# Fitting a minibinder to a mixed hydrophobic and charged surface

How do you cover exposed hydrophobic side chains without stranding the charges beside them? That was the problem at this site, where methionine, leucine and aromatic rings lay among lysines and carboxylates. The target was S-adenosylmethionine decarboxylase proenzyme from Candidatus Curtissbacteria, and its partner was a helical minibinder of 87 residues.

The target sequence: MQTKRYHIICDLKNCNEKIKDKQAIREFLEGFVKMLNMTILEGPIIAEGLPENPGLSAVVIIDYSDISVHSFTKYDEALIDIFSCKEFNKELALDYCLKFFGVDKENSRIKEIWWG

The starting binder: SKEARKKLKKLLEEDPDAKEIAVELMEDYYDNGSEDHRKVAKKVLKLLDEGDFDGAIKELAEFFGPLFVENIFIDYLKRQAERRRNQ

Every structure and binding effect here was predicted, and none was measured. Each candidate was built on the best design so far, the parent, and compared with it.

## 1. p.Phe63Val

Carrying p.Phe63Val, the binder was predicted to bind worse than the parent, which stayed in place. In binder helix 4, Phe63 had rested against target Lys34 and hydrogen-bonded to it through the backbone. Valine scarcely reached that lysine, and binder Tyr29 lost its packing against target Met35. The smaller side chain probably left this patch poorly covered.

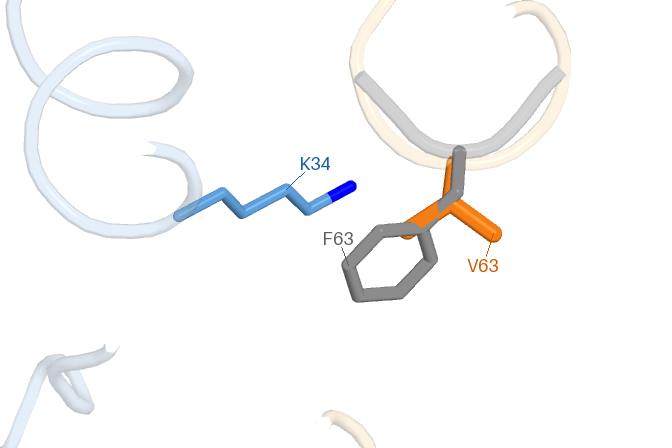
Here is p.Phe63Val beside target Lys34, with the old side chain gray, the new one orange and target residues blue. The close-ups each come from a single predicted structure, whose polar contacts are dashed; some don't hold up in repeat predictions, and the text doesn't count them.

## 2. p.Phe64Leu

The next change was p.Phe64Leu, and the predicted hold tightened, making this the new parent. Like phenylalanine, leucine lay against target Lys34 and Met35 from helix 4. Binder Tyr29 lost its Met35 packing, and binder Asn32 its backbone hydrogen bonds, so the contacts did not explain the gain.

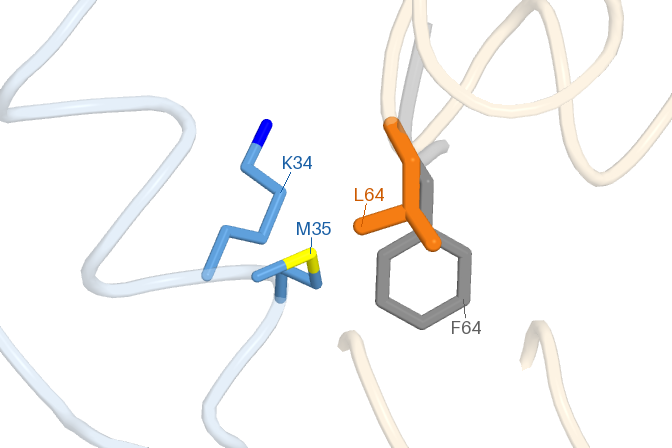
We see p.Phe64Leu with target Lys34 and Met35.

## 3. p.Leu67Phe

Against the target, the p.Leu67Phe form was predicted to outperform the parent, and it was carried forward. In binder helix 5, leucine had touched target Lys99 and Phe100; phenylalanine also reached Tyr96. Binder Phe68 joined it on that tyrosine, and binder Asn71 gained a backbone hydrogen bond to Lys99. A broad ring plausibly suited this aromatic patch better.

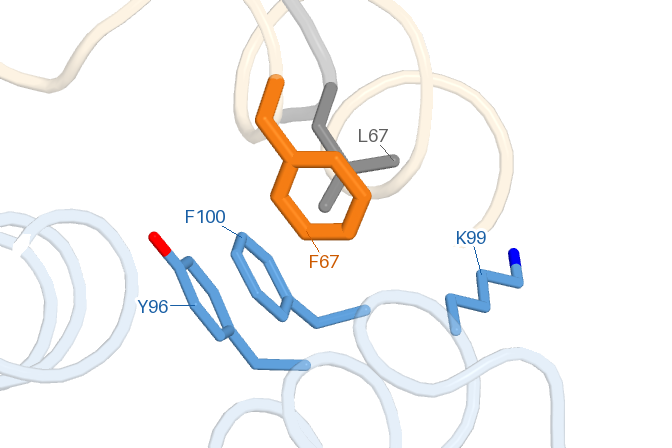
This view shows p.Leu67Phe with target Tyr96, Lys99 and Phe100.

## 4. p.Ile72Val

For p.Ile72Val, predicted affinity was flat, and the parent stood. Both side chains reached from helix 5 to target Asp95, Tyr96 and Lys99. Valine kept the branching next to the backbone, and the missing carbon apparently mattered little.

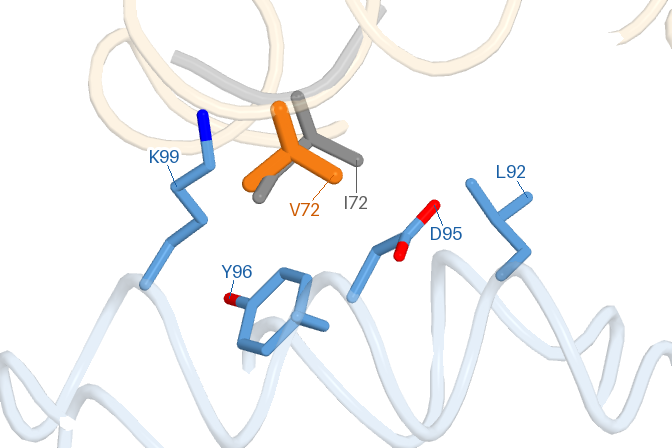
Target Leu92, Asp95, Tyr96 and Lys99 appear around p.Ile72Val.

## 5. p.Gly33Leu

With p.Gly33Leu, the binder was expected to bind far worse than the parent. This loop glycine had only grazed target Asn37, and leucine found no lasting contact. Why such a penalty? The contacts did not say, but glycine allows backbone angles that strain other residues, and the loop may have needed them.

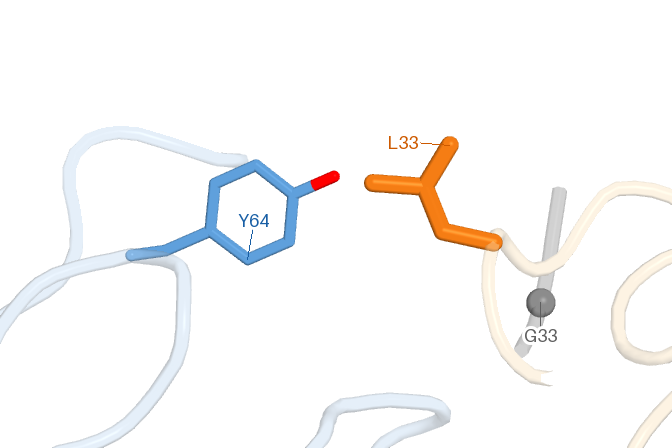
Here p.Gly33Leu appears with target Tyr64, the old binder laid onto the new pose.

## 6. p.Ile72Thr + p.Tyr76Lys

The paired change p.Ile72Thr + p.Tyr76Lys left the modelled hold far looser. In helix 5, threonine kept target Asp95 and Tyr96 but traded Lys99 for Leu92. The new lysine still touched target Leu92 but lacked tyrosine's hydrogen bond to Asn89. Binder Asn71 and Gln80 also lost hydrogen bonds. Added polarity against a hydrophobic surface could have been costly, though neither mutation was tested alone.

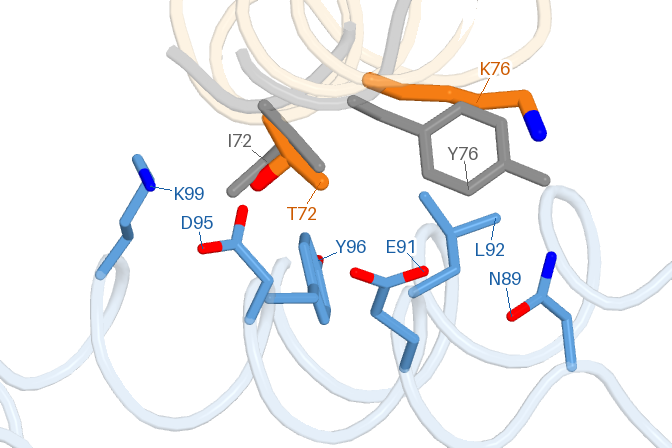
We see p.Ile72Thr + p.Tyr76Lys with target Asn89, Glu91, Leu92, Asp95, Tyr96 and Lys99.

## 7. p.Phe67Lys

The p.Phe67Lys form performed far worse than the parent in the predictions. The ring's packing against target Tyr96, Lys99 and Phe100 vanished, and binder Phe68 left Tyr96. The new positive charge also sat near target Lys18, so repulsion probably compounded the loss of hydrophobic cover.

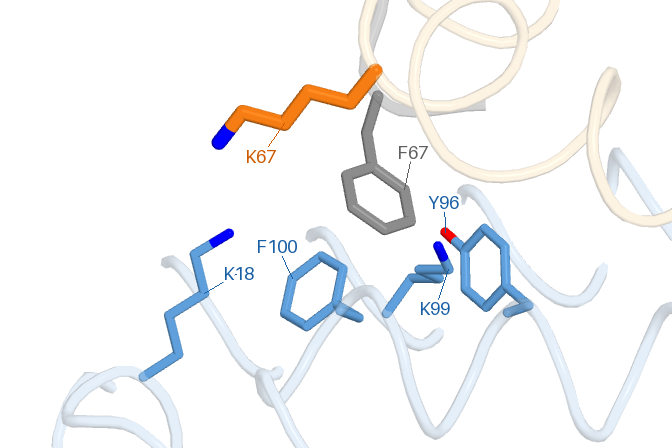
This view shows p.Phe67Lys with target Lys18, Tyr96, Lys99 and Phe100.

## 8. p.Leu64Phe + p.Gln80His

For p.Leu64Phe + p.Gln80His, computed affinity went up, and this candidate became the parent. Binder position 64 returned to phenylalanine, still against target Lys34 and Met35. In helix 5, histidine preserved glutamine's hydrogen bond to target Glu91 and added packing there. Binder Asn32 regained a backbone hydrogen bond to target Asn37, while binder Asp28 lost one.

It would be tempting to credit histidine, since leucine had earlier been favored at 64. But binder Phe67 had arrived in between, and no candidate separated the two mutations in this background.

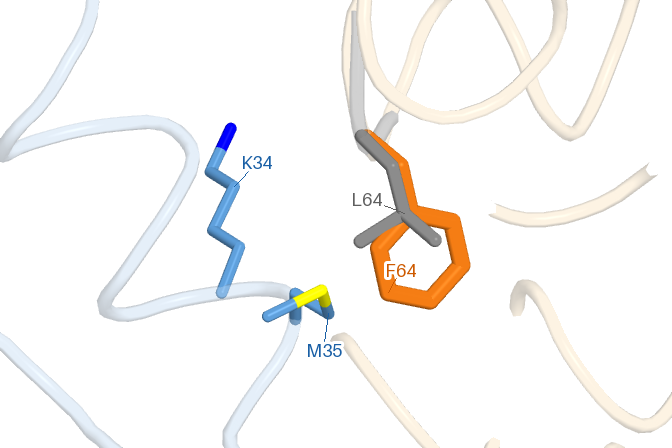
Here is p.Leu64Phe beside target Lys34 and Met35.

## 9. p.Tyr29Phe + p.Phe63Lys

Carrying p.Tyr29Phe + p.Phe63Lys, the binder was predicted to bind less well than the parent. In helix 2, Tyr29 had touched target Met35 and hydrogen-bonded to its backbone. Phenylalanine, lacking the hydroxyl, did neither and engaged only target Asn37. Meanwhile, binder Lys63 hardly met target Lys34. Either loss could have contributed.

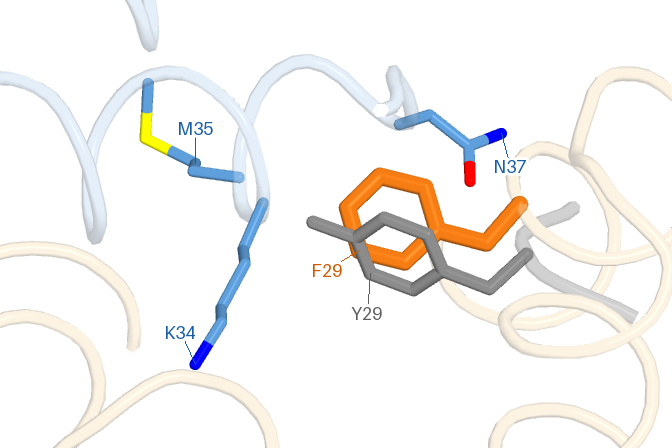
Target Lys34, Met35 and Asn37 appear around p.Tyr29Phe.

## 10. p.Phe63Asp + p.Asp75Pro

The change was p.Phe63Asp + p.Asp75Pro, and the computed hold loosened. Aspartate merely brushed target Lys34, despite their opposite charges. Proline removed a salt bridge to target Lys99 and may have strained helix 5. Binder His37 also moved its hydrogen bond from the backbone of target Lys34 to that of Met38. The cost could not be divided between the mutations.

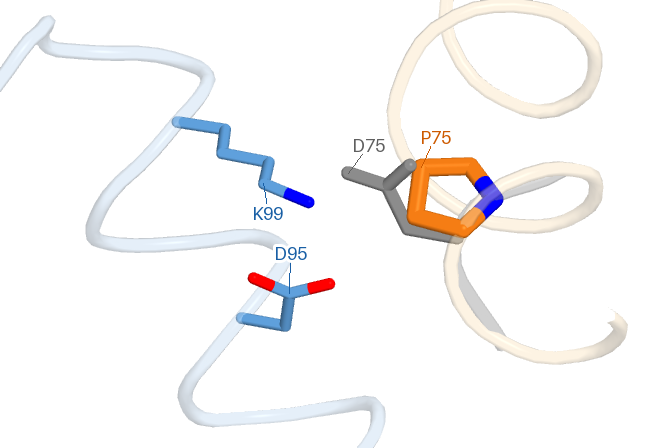
We see p.Asp75Pro with target Asp95 and Lys99.

## 11. p.Phe64Pro

Against the target, the p.Phe64Pro form was predicted to fare far worse than the parent. Phenylalanine had covered target Lys34 and Met35; with proline, the binder could not be placed reliably. Proline lacks the backbone amide hydrogen that a helix uses, so disruption of helix 4 was a reasonable suspicion.

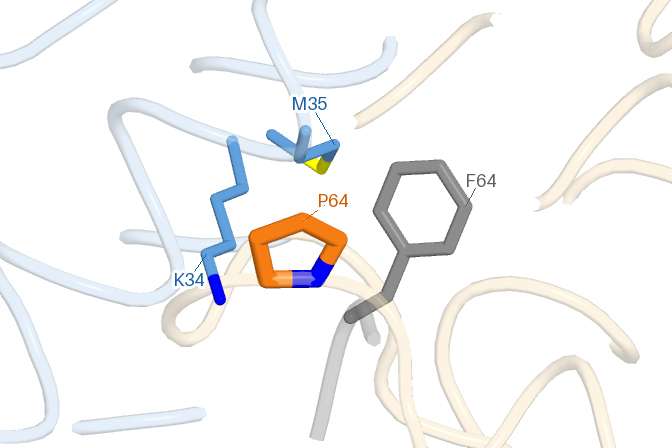
Here p.Phe64Pro is laid onto the earlier design's pose, beside target Lys34 and Met35.

## 12. p.His37Tyr

For p.His37Tyr, predicted affinity fell sharply. From helix 3, histidine had hydrogen-bonded to the backbone of target Lys34 and touched target Asn37. Tyrosine kept both, adding Lys34 packing and a bond to the backbone of target Met38. Those contacts did not account for the drop; perhaps the larger ring was awkward to accommodate.

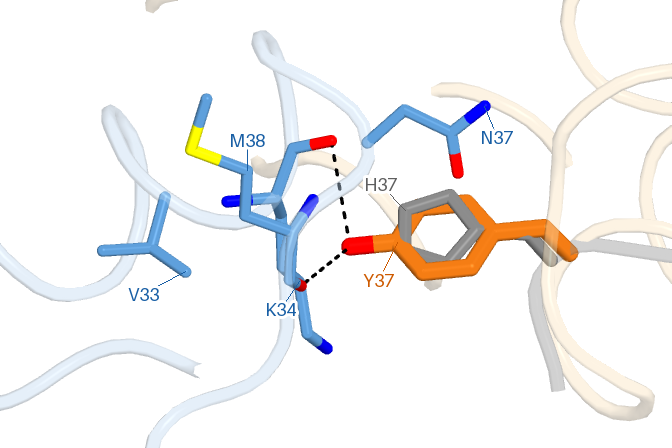
This view shows p.His37Tyr with target Val33, Lys34, Asn37 and Met38.

## 13. p.Phe64Tyr

With p.Phe64Tyr, the binder was expected to bind much like the parent, which was retained. Either ring covered target Lys34 and Met35. Nearby hydrogen bonds shifted, with binder Ser34 gaining one to target Thr39 and binder His37 losing its own. Gains and losses may have balanced.

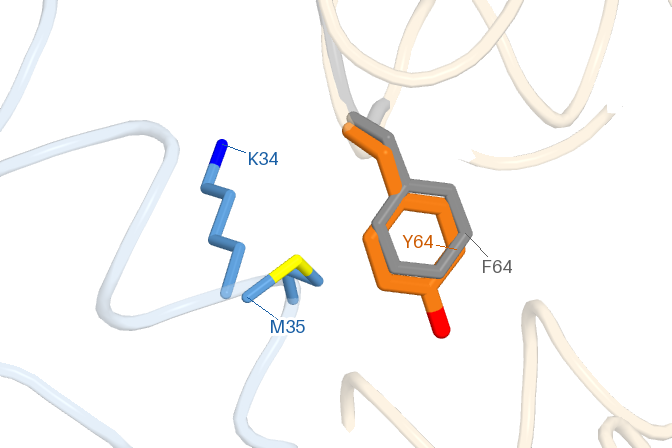
Here is p.Phe64Tyr beside target Lys34 and Met35.

## 14. p.Ile72Leu

The change p.Ile72Leu made the predicted hold much looser. Leucine kept target Asp95, Tyr96 and Lys99 and even added Leu92, so lost packing partners were no explanation. Recall that valine had been tolerated: leucine branches farther from the backbone than either valine or isoleucine, suggesting that shape mattered here.

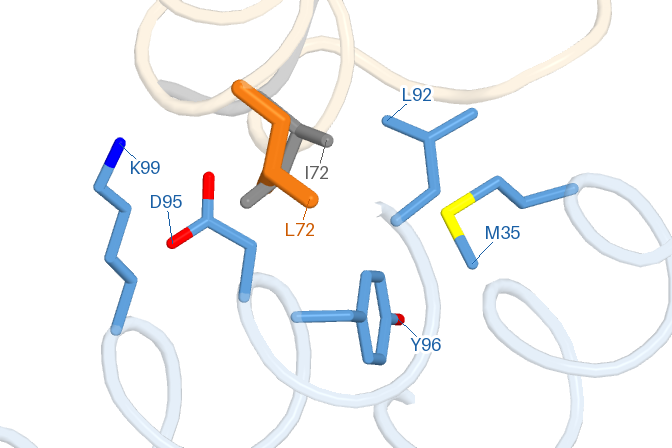
Target Met35, Leu92, Asp95, Tyr96 and Lys99 appear around p.Ile72Leu.

## 15. p.Asn32Phe

The p.Asn32Phe form was modelled as on a par with the parent and was not adopted. This helix 2 position kept its backbone hydrogen bond to target Asn37 and added another to target Lys86. Because the binder's backbone made these contacts, the side chain probably mattered little.

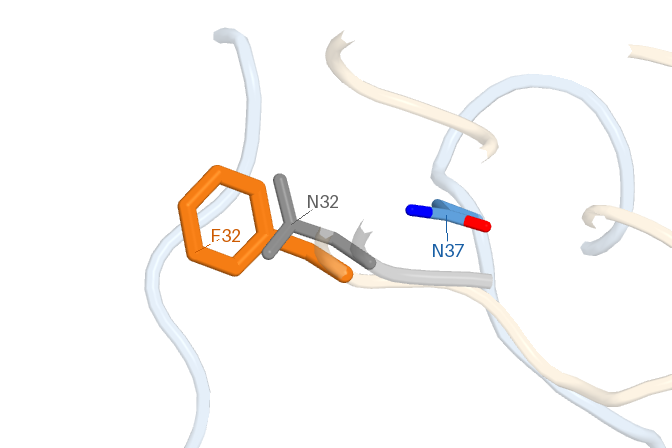
We see p.Asn32Phe with target Asn37.

## 16. p.Arg83Gln

For p.Arg83Gln, computed affinity stayed level, and arginine remained. Its salt bridge from helix 5 to target Glu91 disappeared, and glutamine made no stable contact. Binder Arg79 and His80 also engaged that glutamate, which may have made this bridge dispensable.

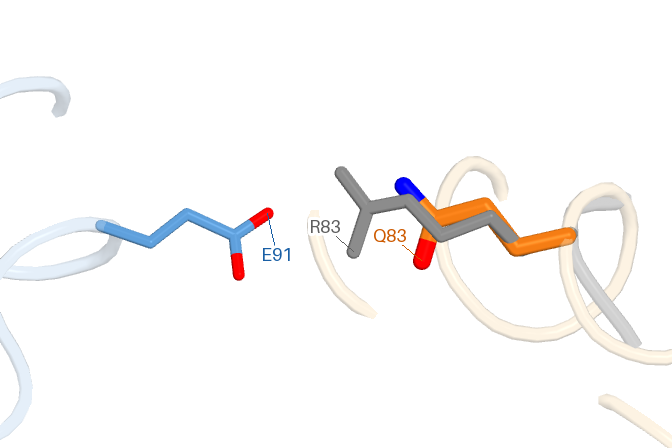
This view shows p.Arg83Gln with target Glu91.

## What the target favored

The best design was candidate 8: SKEARKKLKKLLEEDPDAKEIAVELMEDYYDNGSEDHRKVAKKVLKLLDEGDFDGAIKELAEFFGPFFVENIFIDYLKRHAERRRNQ

It differed from the start by p.Leu67Phe + p.Gln80His and was predicted to bind far better, with a confidently modelled interface.

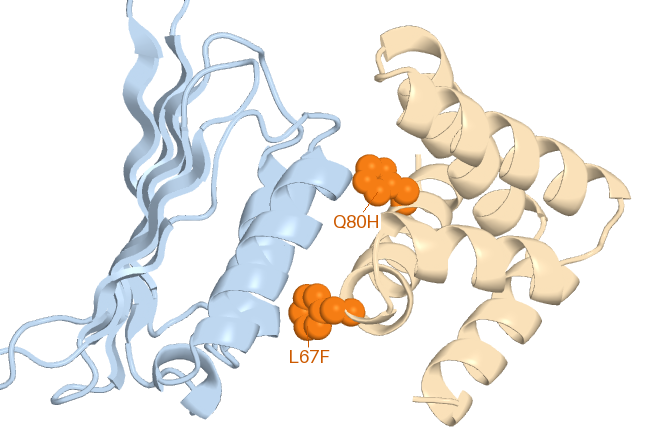
The whole final complex shows the target pale blue, the binder pale orange and side chains that differ from the start as orange spheres.

So what should we take away? The predictions favored a hydrophobic center, with binder Phe67 against target Tyr96 and Phe100, Phe63 against target Lys34, and Phe68 against target Met35. Binder position 64 accepted leucine, phenylalanine or tyrosine, whereas 72 preferred isoleucine or valine.

Around that center, the favored design offered binder Tyr29 and His37 to the target's backbone, Tyr76 to target Leu92, Asp75 to target Lys99, and Arg79 and His80 to the target's acidic edge, though most were never tested singly. Binder positions 32 and 83 each tolerated the substitution tried.

The predictions argued against lysine at binder position 67, leucine at 72, proline at 64, extra bulk at 33 or 37, losing the ring at 63, and making 72 and 76 more polar together.